Target, a carrier domain-containing protein from Gammaproteobacteria: MCFKAGNDELDTVKNLMLMALRAAIAQALDVEMDELEPEQRLVEDLAMDADKRAELVELIADTFDGLTLDLDALETIGQIYEAVVLEEFRDLEAQAAATGELAA

Starting binder, a nanobody: QVQLVESGGGLVQAGGSLRLSCAASGYTDGHKIEGWFRQAPGKEREGVAAMIIGTGVPLYADSVKGRFTISRDKGKNTVYLQMDSLKPEDTATYYCAALRFRGGIGSALQWGQGTQVTVSS

Computed backbone of the complex, before any changes:
């Protein structure tokens, strides 16, 4: 798996956050990060059970400052990515807008 | 403000080893990811290895997996990069980086000044 600094600081933060999220998912579901694909279903394809679900919730909260997702409402890896990115980047967009950094 | 100071770079022959250190001065409260990026002349800065602080999970670029090991000494606020089986392609300036979320606008990602690693063939 490859990660890079991105085209600017915001892209670098996004890339690092997504890699951290992939690592949390891989650890909780006992798979390799390189095996994760966005279309994979948590239960049907990756065999998430109650114990794995609990671990994933905990790892996401530890990684993202207490962020809590309703994994029962999410079916796929890609939906987790979207939910986490949306929540985490809302704060960054609000902070950057206050300083004009995203006012393009 | 936190300062990140890299050390341990130098000149080494291919197949050799180096250990980089990144010491954080000041308070590191709120760091979520600490790690290493590198930049070779004429190339973009790329990620090498990082540690997710909350879980202790290491991340590696594919090009260094199995050869580099990231570790952290929680008592010293220091992250290390052990680089084994070095190749000329690893020649670059290595930058320590720390990701802080909500540490204030403009402080989401902080960089050290860099340390040169040169691997001769």
């Amino acid at each position: 798996m490859c990660f890079k600094a991105g085209n600017d600081e915001l892209d670098t933060v996004k890339n690092l956050m997504l890699m951290a999220l992939r690592a949390a998912i891989a650890q909780a579901l006992d798979v390799e990060m390189d095996e994760l694909e966005p279309e994979q279903r948590l239960v049907e394809d990756l065999a998430m059970d109650a114990d794995k679900r609990a671990e994933l919730v905990e790892l996401i909260a530890d990684t993202f400052d207490g962020l809590t997702l309703d994994l029962d409402a999410l079916e796929t890896i890609g939906q987790i990515y979207e939910a986490v990115v949306l929540e985490e980047f809302r704060d960054l967009e609000a902070q950057a807008a206050a300083t004009g950094e995203l006012a393009a | 403000q936190v300062q990140l100071v890299e050390s341990g770079g130098g000149l080494v022959q291919a197949g050799g080893s180096l250990r980089l250190s990144c010491a954080a001065s000041g308070y590191t409260d709120g760091h979520k990811i600490e790690g290493w990026f590198r930049q070779a002349p004429g190339k973009e800065r790329e990620g090498v290895a990082a540690m997710i602080i909350g879980t202790g999970v290491p991340l590696y670029a594919d090009s260094v997996k199995g050869r580099f090991t990231i570790s952290r000494d929680k008592g010293k606020n220091t992250v290390y990069l052990q680089m084994d089986s070095l190749k000329p392609e690893d020649t670059a300036t290595y930058y320590c980086a720390a990701l802080r979320f909500r540490g204030g606008i403009g402080s989401a990602l902080q960089w050290g000044q860099g340390t040169q690693v040169t691997v001769s063939s």

The site was a largely helical surface, where the binder met the target's hydrophobic V13, L16, M17, M19 and A20, with acidic residues such as E9, D65 and D91 around them. Numbering runs sequentially along each chain, not by an antibody scheme. Every structure and every effect on binding here is a computational prediction, not a measurement. Each step tested replacements in the parent sequence, meaning the best design up to that point.

The first step, L59W+F101L, had no clear effect on predicted binding. In CDR2, W59 kept target M19 but lost M33, while in CDR3, L101 added target T63 and F64 to its contact with M17. The pose shifted and binder K32 lost its salt bridge to target D65, so gains and losses may have cancelled. The parent sequence stayed.

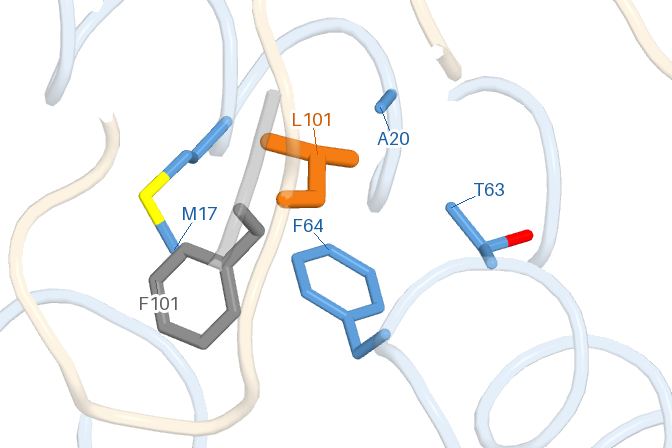
F101L near target M17, T63 and F64, with the old binder laid onto the new pose, the old side chain gray, the new one orange and target residues blue. The close-ups each come from a single predicted structure, whose polar contacts are dashed; the discussion ignores those that don't recur across predictions.

Given I53T+G56S, the model expected unaltered binding, and neither was kept. Both CDR2 positions had lacked a stable contact, and the new hydroxyl-bearing residues only grazed the target, T53 at D62 and T63, and S56 at Q27.

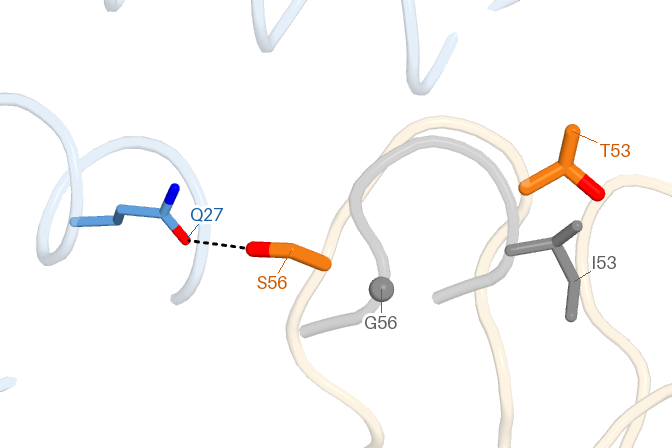
I53T and G56S, with target Q27.

In the presence of L59Y+F101Y, predicted binding appeared diminished, and the pair was dropped. The model could not place this binder reliably, leaving no new contacts to interpret. The original residues touched target methionines, and tyrosine hydroxyls may be awkward in such nonpolar surroundings.

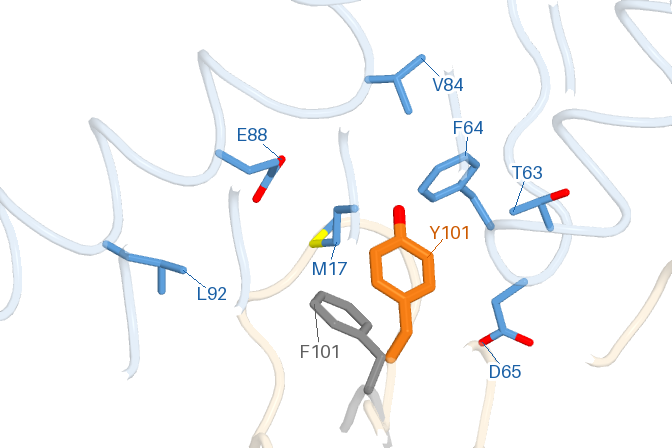
F101Y, with target M17, T63, F64 and D65.

The binder with G54V+G103R was a stronger predicted hit and became the parent sequence. G54 had only brushed target D62, whereas valine rested against D62 and T63. R103 hydrogen-bonded to the backbone of target D65, where glycine had made no contact, and binder K32 now also engaged target D62 and T63. Giving the glycines side chains plausibly helped both loops reach this acidic edge, though neither replacement can take sole credit.

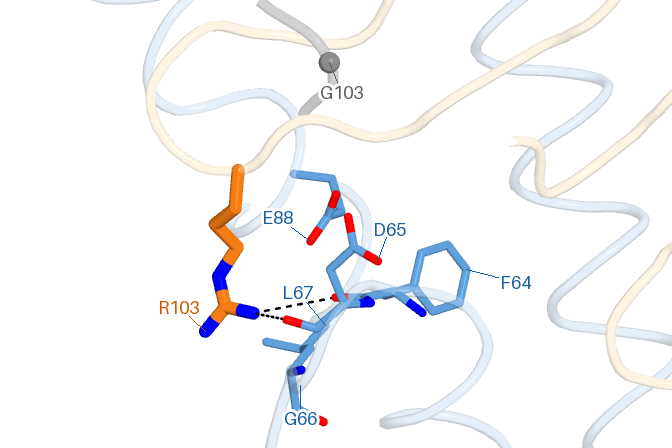
G103R beside target F64 to L67 and E88, with the old binder laid onto the new pose.

The T55F+R103V+I105V variant kept its predicted affinity and was not adopted. F55 extended threonine's contacts with target A23 and Q27 to A24 and L59. V103 traded the arginine's hydrogen bond for packing against target F64, D65 and L67, and position 105 still only skimmed target D91. Binder V54 lost its contacts, perhaps offsetting the added packing.

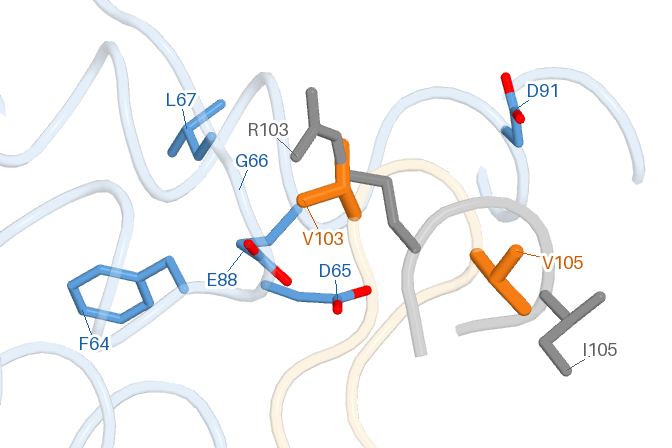
R103V and I105V, with target F64 to L67, E88 and D91.

With L99I+S107P in place, the target was predicted to be engaged better, and both were carried forward. I99 covered target V13 and L16 just as leucine had. S107 had hardly reached target V13, but proline settled against V13, E88 and F89, while binder F101 and R102 gained contacts with target E88. Proline offers a nonpolar ring and restricts the backbone, so it may have held CDR3 in a shape suited to this helix.

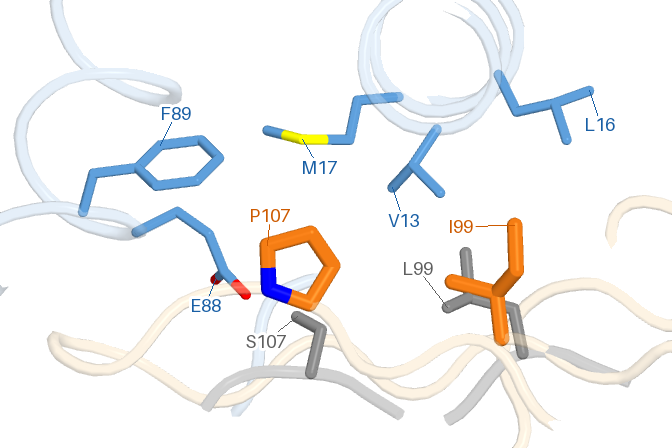
S107P and L99I, with target V13, L16, M17, E88 and F89.

For I52V+I53T, the computed effect on binding was unfavorable, and the parent sequence stood. V52 added target A23 to the existing A20 contact, and position 53 remained off the interface. Binder T55 lost target A23 and binder R103 lost a salt bridge to target E87, but the contacts do not show which replacement was responsible.

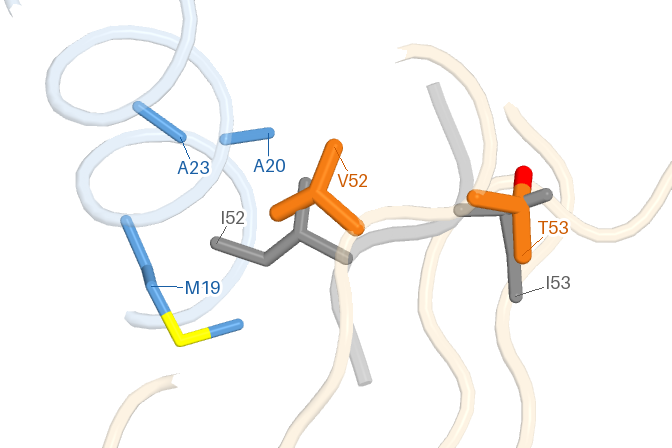
I52V and I53T, with target M19, A20 and A23.

Given K32Y+A108Q, the model expected greatly diminished binding, so both were discarded. In CDR1, K32 had hydrogen-bonded to the backbone of target D62 and leaned on T63, and tyrosine did neither. Q108 only brushed target A103, while CDR3 lost bonds to target E87 and E88. A flexible, positive lysine probably suits that acidic edge better than an aromatic ring.

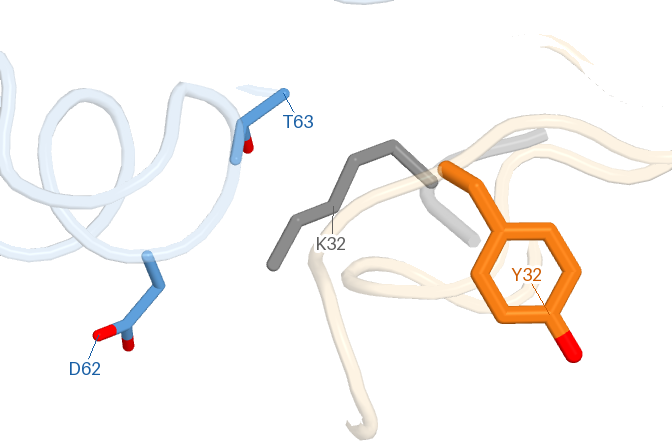
K32Y, with target D62 and T63.

In the presence of R102I+R103G, predicted binding appeared unaffected, and the parent sequence was retained. I102 lost the arginine's backbone hydrogen bond to target E88. G103 gave up target D65, L67 and the E87 salt bridge, but made its own backbone bond to E88. Neither arginine therefore seemed indispensable, perhaps because the main chain could still hold the loop in place.

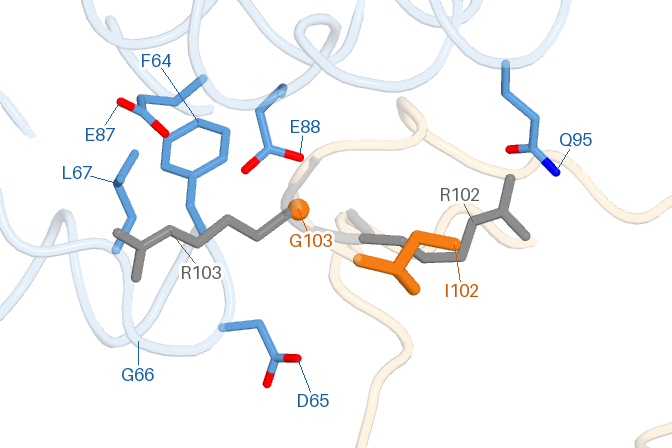
R103G and R102I, with target F64 to L67, E87 and E88.

The binder with I52V+I99G was a much weaker predicted hit and was set aside. V52 again touched target A20 and A23, while G99 lost the contacts with target V13 and L16 altogether. Removing the side chain probably left this hydrophobic patch poorly covered and loosened the base of CDR3.

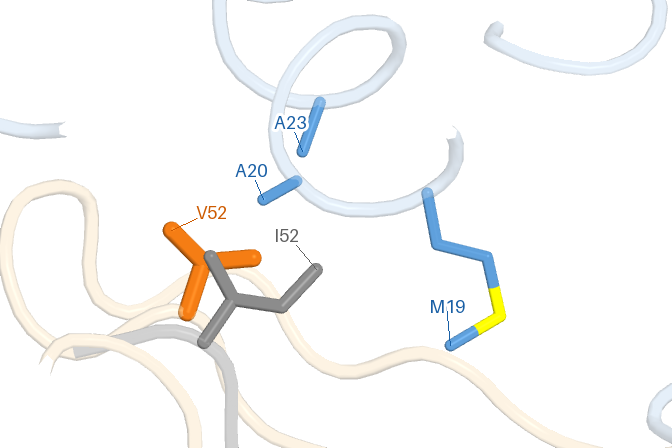
I52V, with target M19, A20 and A23.

The H31I+I52V+I105L variant lost predicted affinity and was not kept. Position 31 stayed clear of the target, and V52 retained target A20. I105 had made a main-chain hydrogen bond with target E88 and lain against Q95, whereas L105 only skirted D91, L92 and Q95. Binder F101 also lost target T63 and E88, suggesting a less well seated CDR3 in this combination.

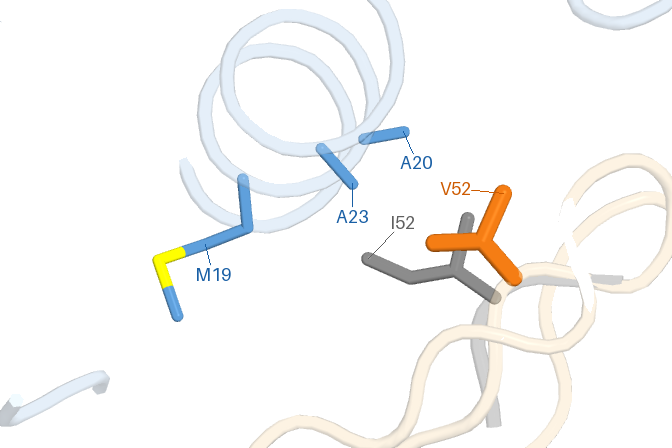
I52V, with target M19, A20 and A23.

With V54S+P107S in place, the target was predicted to be engaged far worse, and the parent sequence stayed. S54 kept valine's contacts with target D62 and T63 and even added a hydrogen bond to T63. S107 kept target V13 but lost E88 and F89, and binder F101 and R103 lost contacts too. This fitted the idea that proline organized CDR3, although losing the valine may also have mattered.

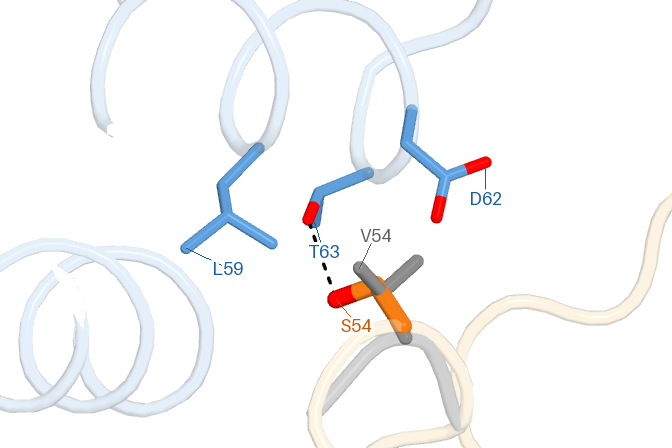
V54S, with target L59, D62 and T63.

For L59I+F101M+G106Y, the computed effect was strongly unfavorable, and none was adopted. I59 touched target F3 and M19 as leucine had, while M101 kept target M17 and F64 but lost T63 and E88. Y106 reached target L10, L92, A96 and L102 but gave up glycine's main-chain hydrogen bond with E88. Binder R102 and G104 lost backbone bonds as well, so the bulky ring may have pried the loop away.

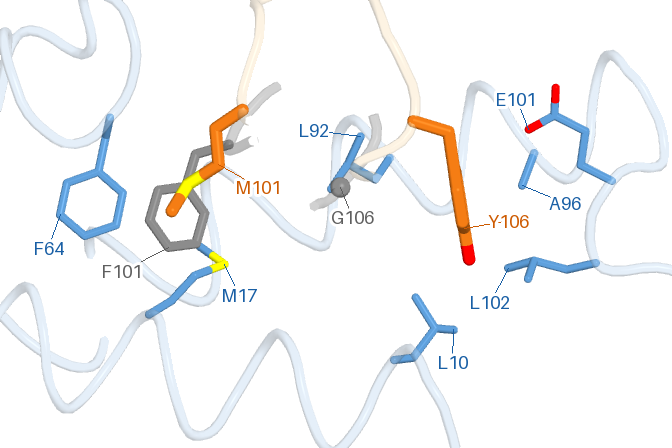
F101M and G106Y, with target L10, M17, F64, L92, A96 and L102.

Given G106K+L109I, the model expected diminished binding, and the pair was dropped. I109 added target T12 and a backbone bond to E9. K106 touched target T99 instead of bonding to E88, the pose shifted, and binder F101 and R102 also lost target E88. Once more, a side chain at 106 coincided with a disrupted grip on that residue.

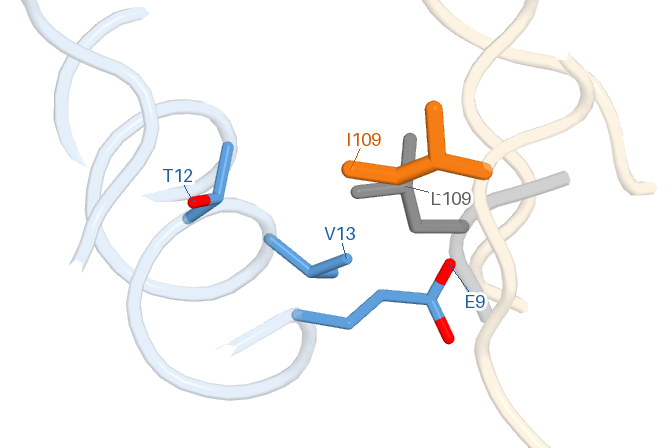
L109I, with target E9, T12 and V13.

In the presence of I33V+V57T+I105L, predicted binding appeared enhanced, making this the new parent sequence. V33 still touched target L16, and T57 still touched target A23. L105 lost Q95 but this time preserved the main-chain bond with target E88, while binder I52 gained target A23 and binder F101 gained target A20. The smaller residue at 33 might have allowed a closer fit, but no replacement was tested alone.

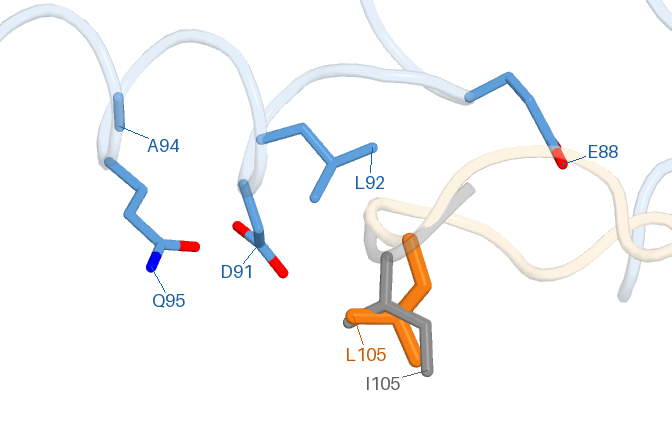
I105L, with target E88, D91, L92 and Q95.

The binder with R103V+L105T+L109R was a weaker predicted hit and was not retained. V103 kept target L67 but lost D65 and the E87 salt bridge, and T105 preserved the backbone bond with target E88. R109 added target T12 and a salt bridge to E9, yet binder F101 lost target E88. Since removing R103 had been tolerated before, these contacts do not clearly explain the decline.

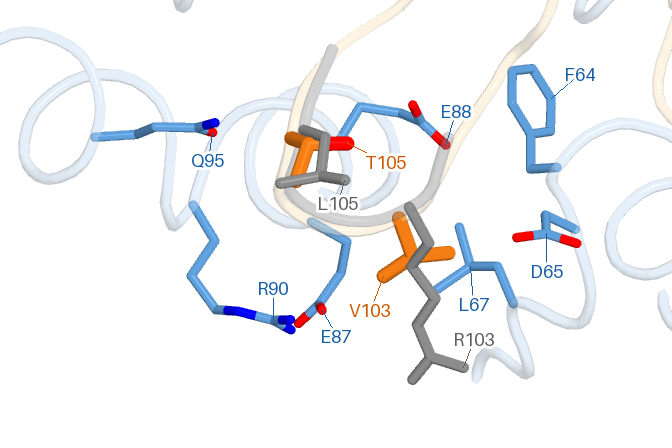
R103V and L105T, with target D65, L67, E87 and E88.

The R102H+R103L+G106R variant lost predicted affinity, leaving the parent sequence unchanged. H102 gave up the backbone bond to target E88, and L103 kept only target L67. R106 lay against target L92 in place of bonding to E88, and binder G104 lost its main-chain bonds with target E87 and E88. As with tyrosine and lysine, a large residue at 106 may have kept the backbones apart.

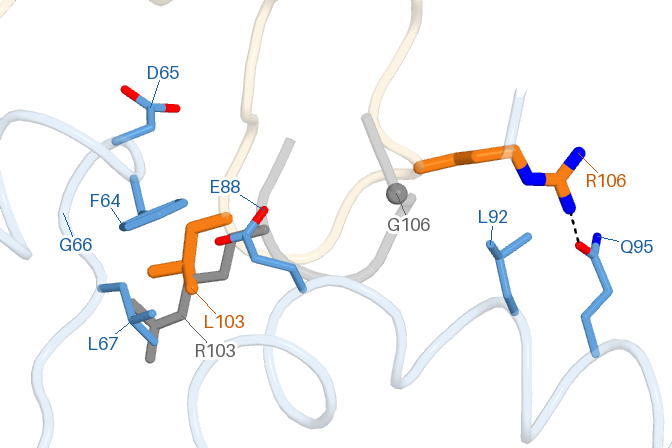
R103L and G106R, with target D65, L67, E88 and L92.

With I52V+P58M+A108L in place, the target was predicted to be engaged better, and all three were kept. V52 added target M19 to A20 and A23, and binder A50 also reached M19, though binder L59 lost target F3. Neither 58 nor 108 held a contact before or after. Because I52V had also appeared in three weaker designs, the gain probably depended on context, perhaps a CDR2 backbone freed by losing proline.

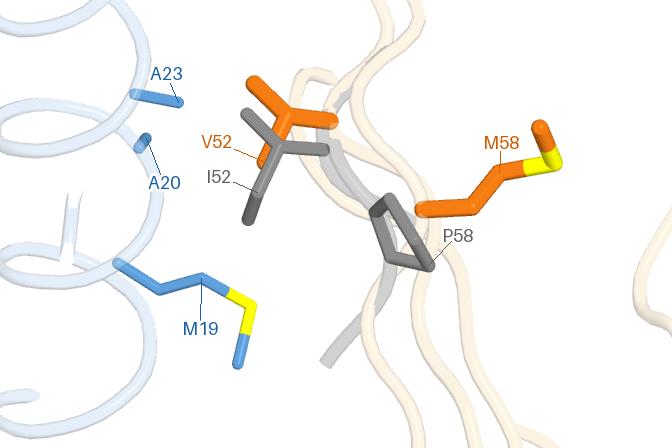
I52V and P58M, with target M19, A20 and A23.

That design was the best overall, with a confidently modelled interface and far better predicted binding than the start. It carried I33V+I52V+G54V+V57T+P58M+L99I+G103R+I105L+S107P+A108L.

Final binder: QVQLVESGGGLVQAGGSLRLSCAASGYTDGHKVEGWFRQAPGKEREGVAAMVIVTGTMLYADSVKGRFTISRDKGKNTVYLQMDSLKPEDTATYYCAAIRFRRGLGPLLQWGQGTQVTVSS

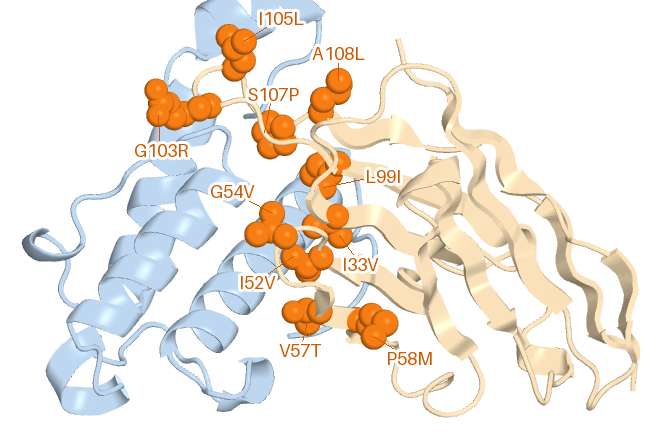
The final complex, with the target pale blue, the binder pale orange and side chains that differ from the start as orange spheres.

For this target, the predictions favor nonpolar cover over the central helical patch. That means a branched aliphatic residue at binder 99 for target V13 and L16, phenylalanine at 101 for target M17 and F64, and compact hydrophobic residues at 52 and 59 around target M19, supported by binder F37 and L109. At the acidic edge, they favor lysine at binder 32 and valine at 54 against target D62 and T63. They also favor a CDR3 whose backbone, from binder 104 to 106, hydrogen-bonds to target E88, with glycine at 106 and proline at 107. The arginines at binder 102 and 103 appear more negotiable.

The predictions argue against bulk at binder 106, glycine at 99, tyrosine at 32, paired tyrosines at 59 and 101, and paired serines at 54 and 107. These inferences all come from combined replacements, but they repeatedly favor preserving the CDR3 fit around target E88 over adding a new side-chain contact.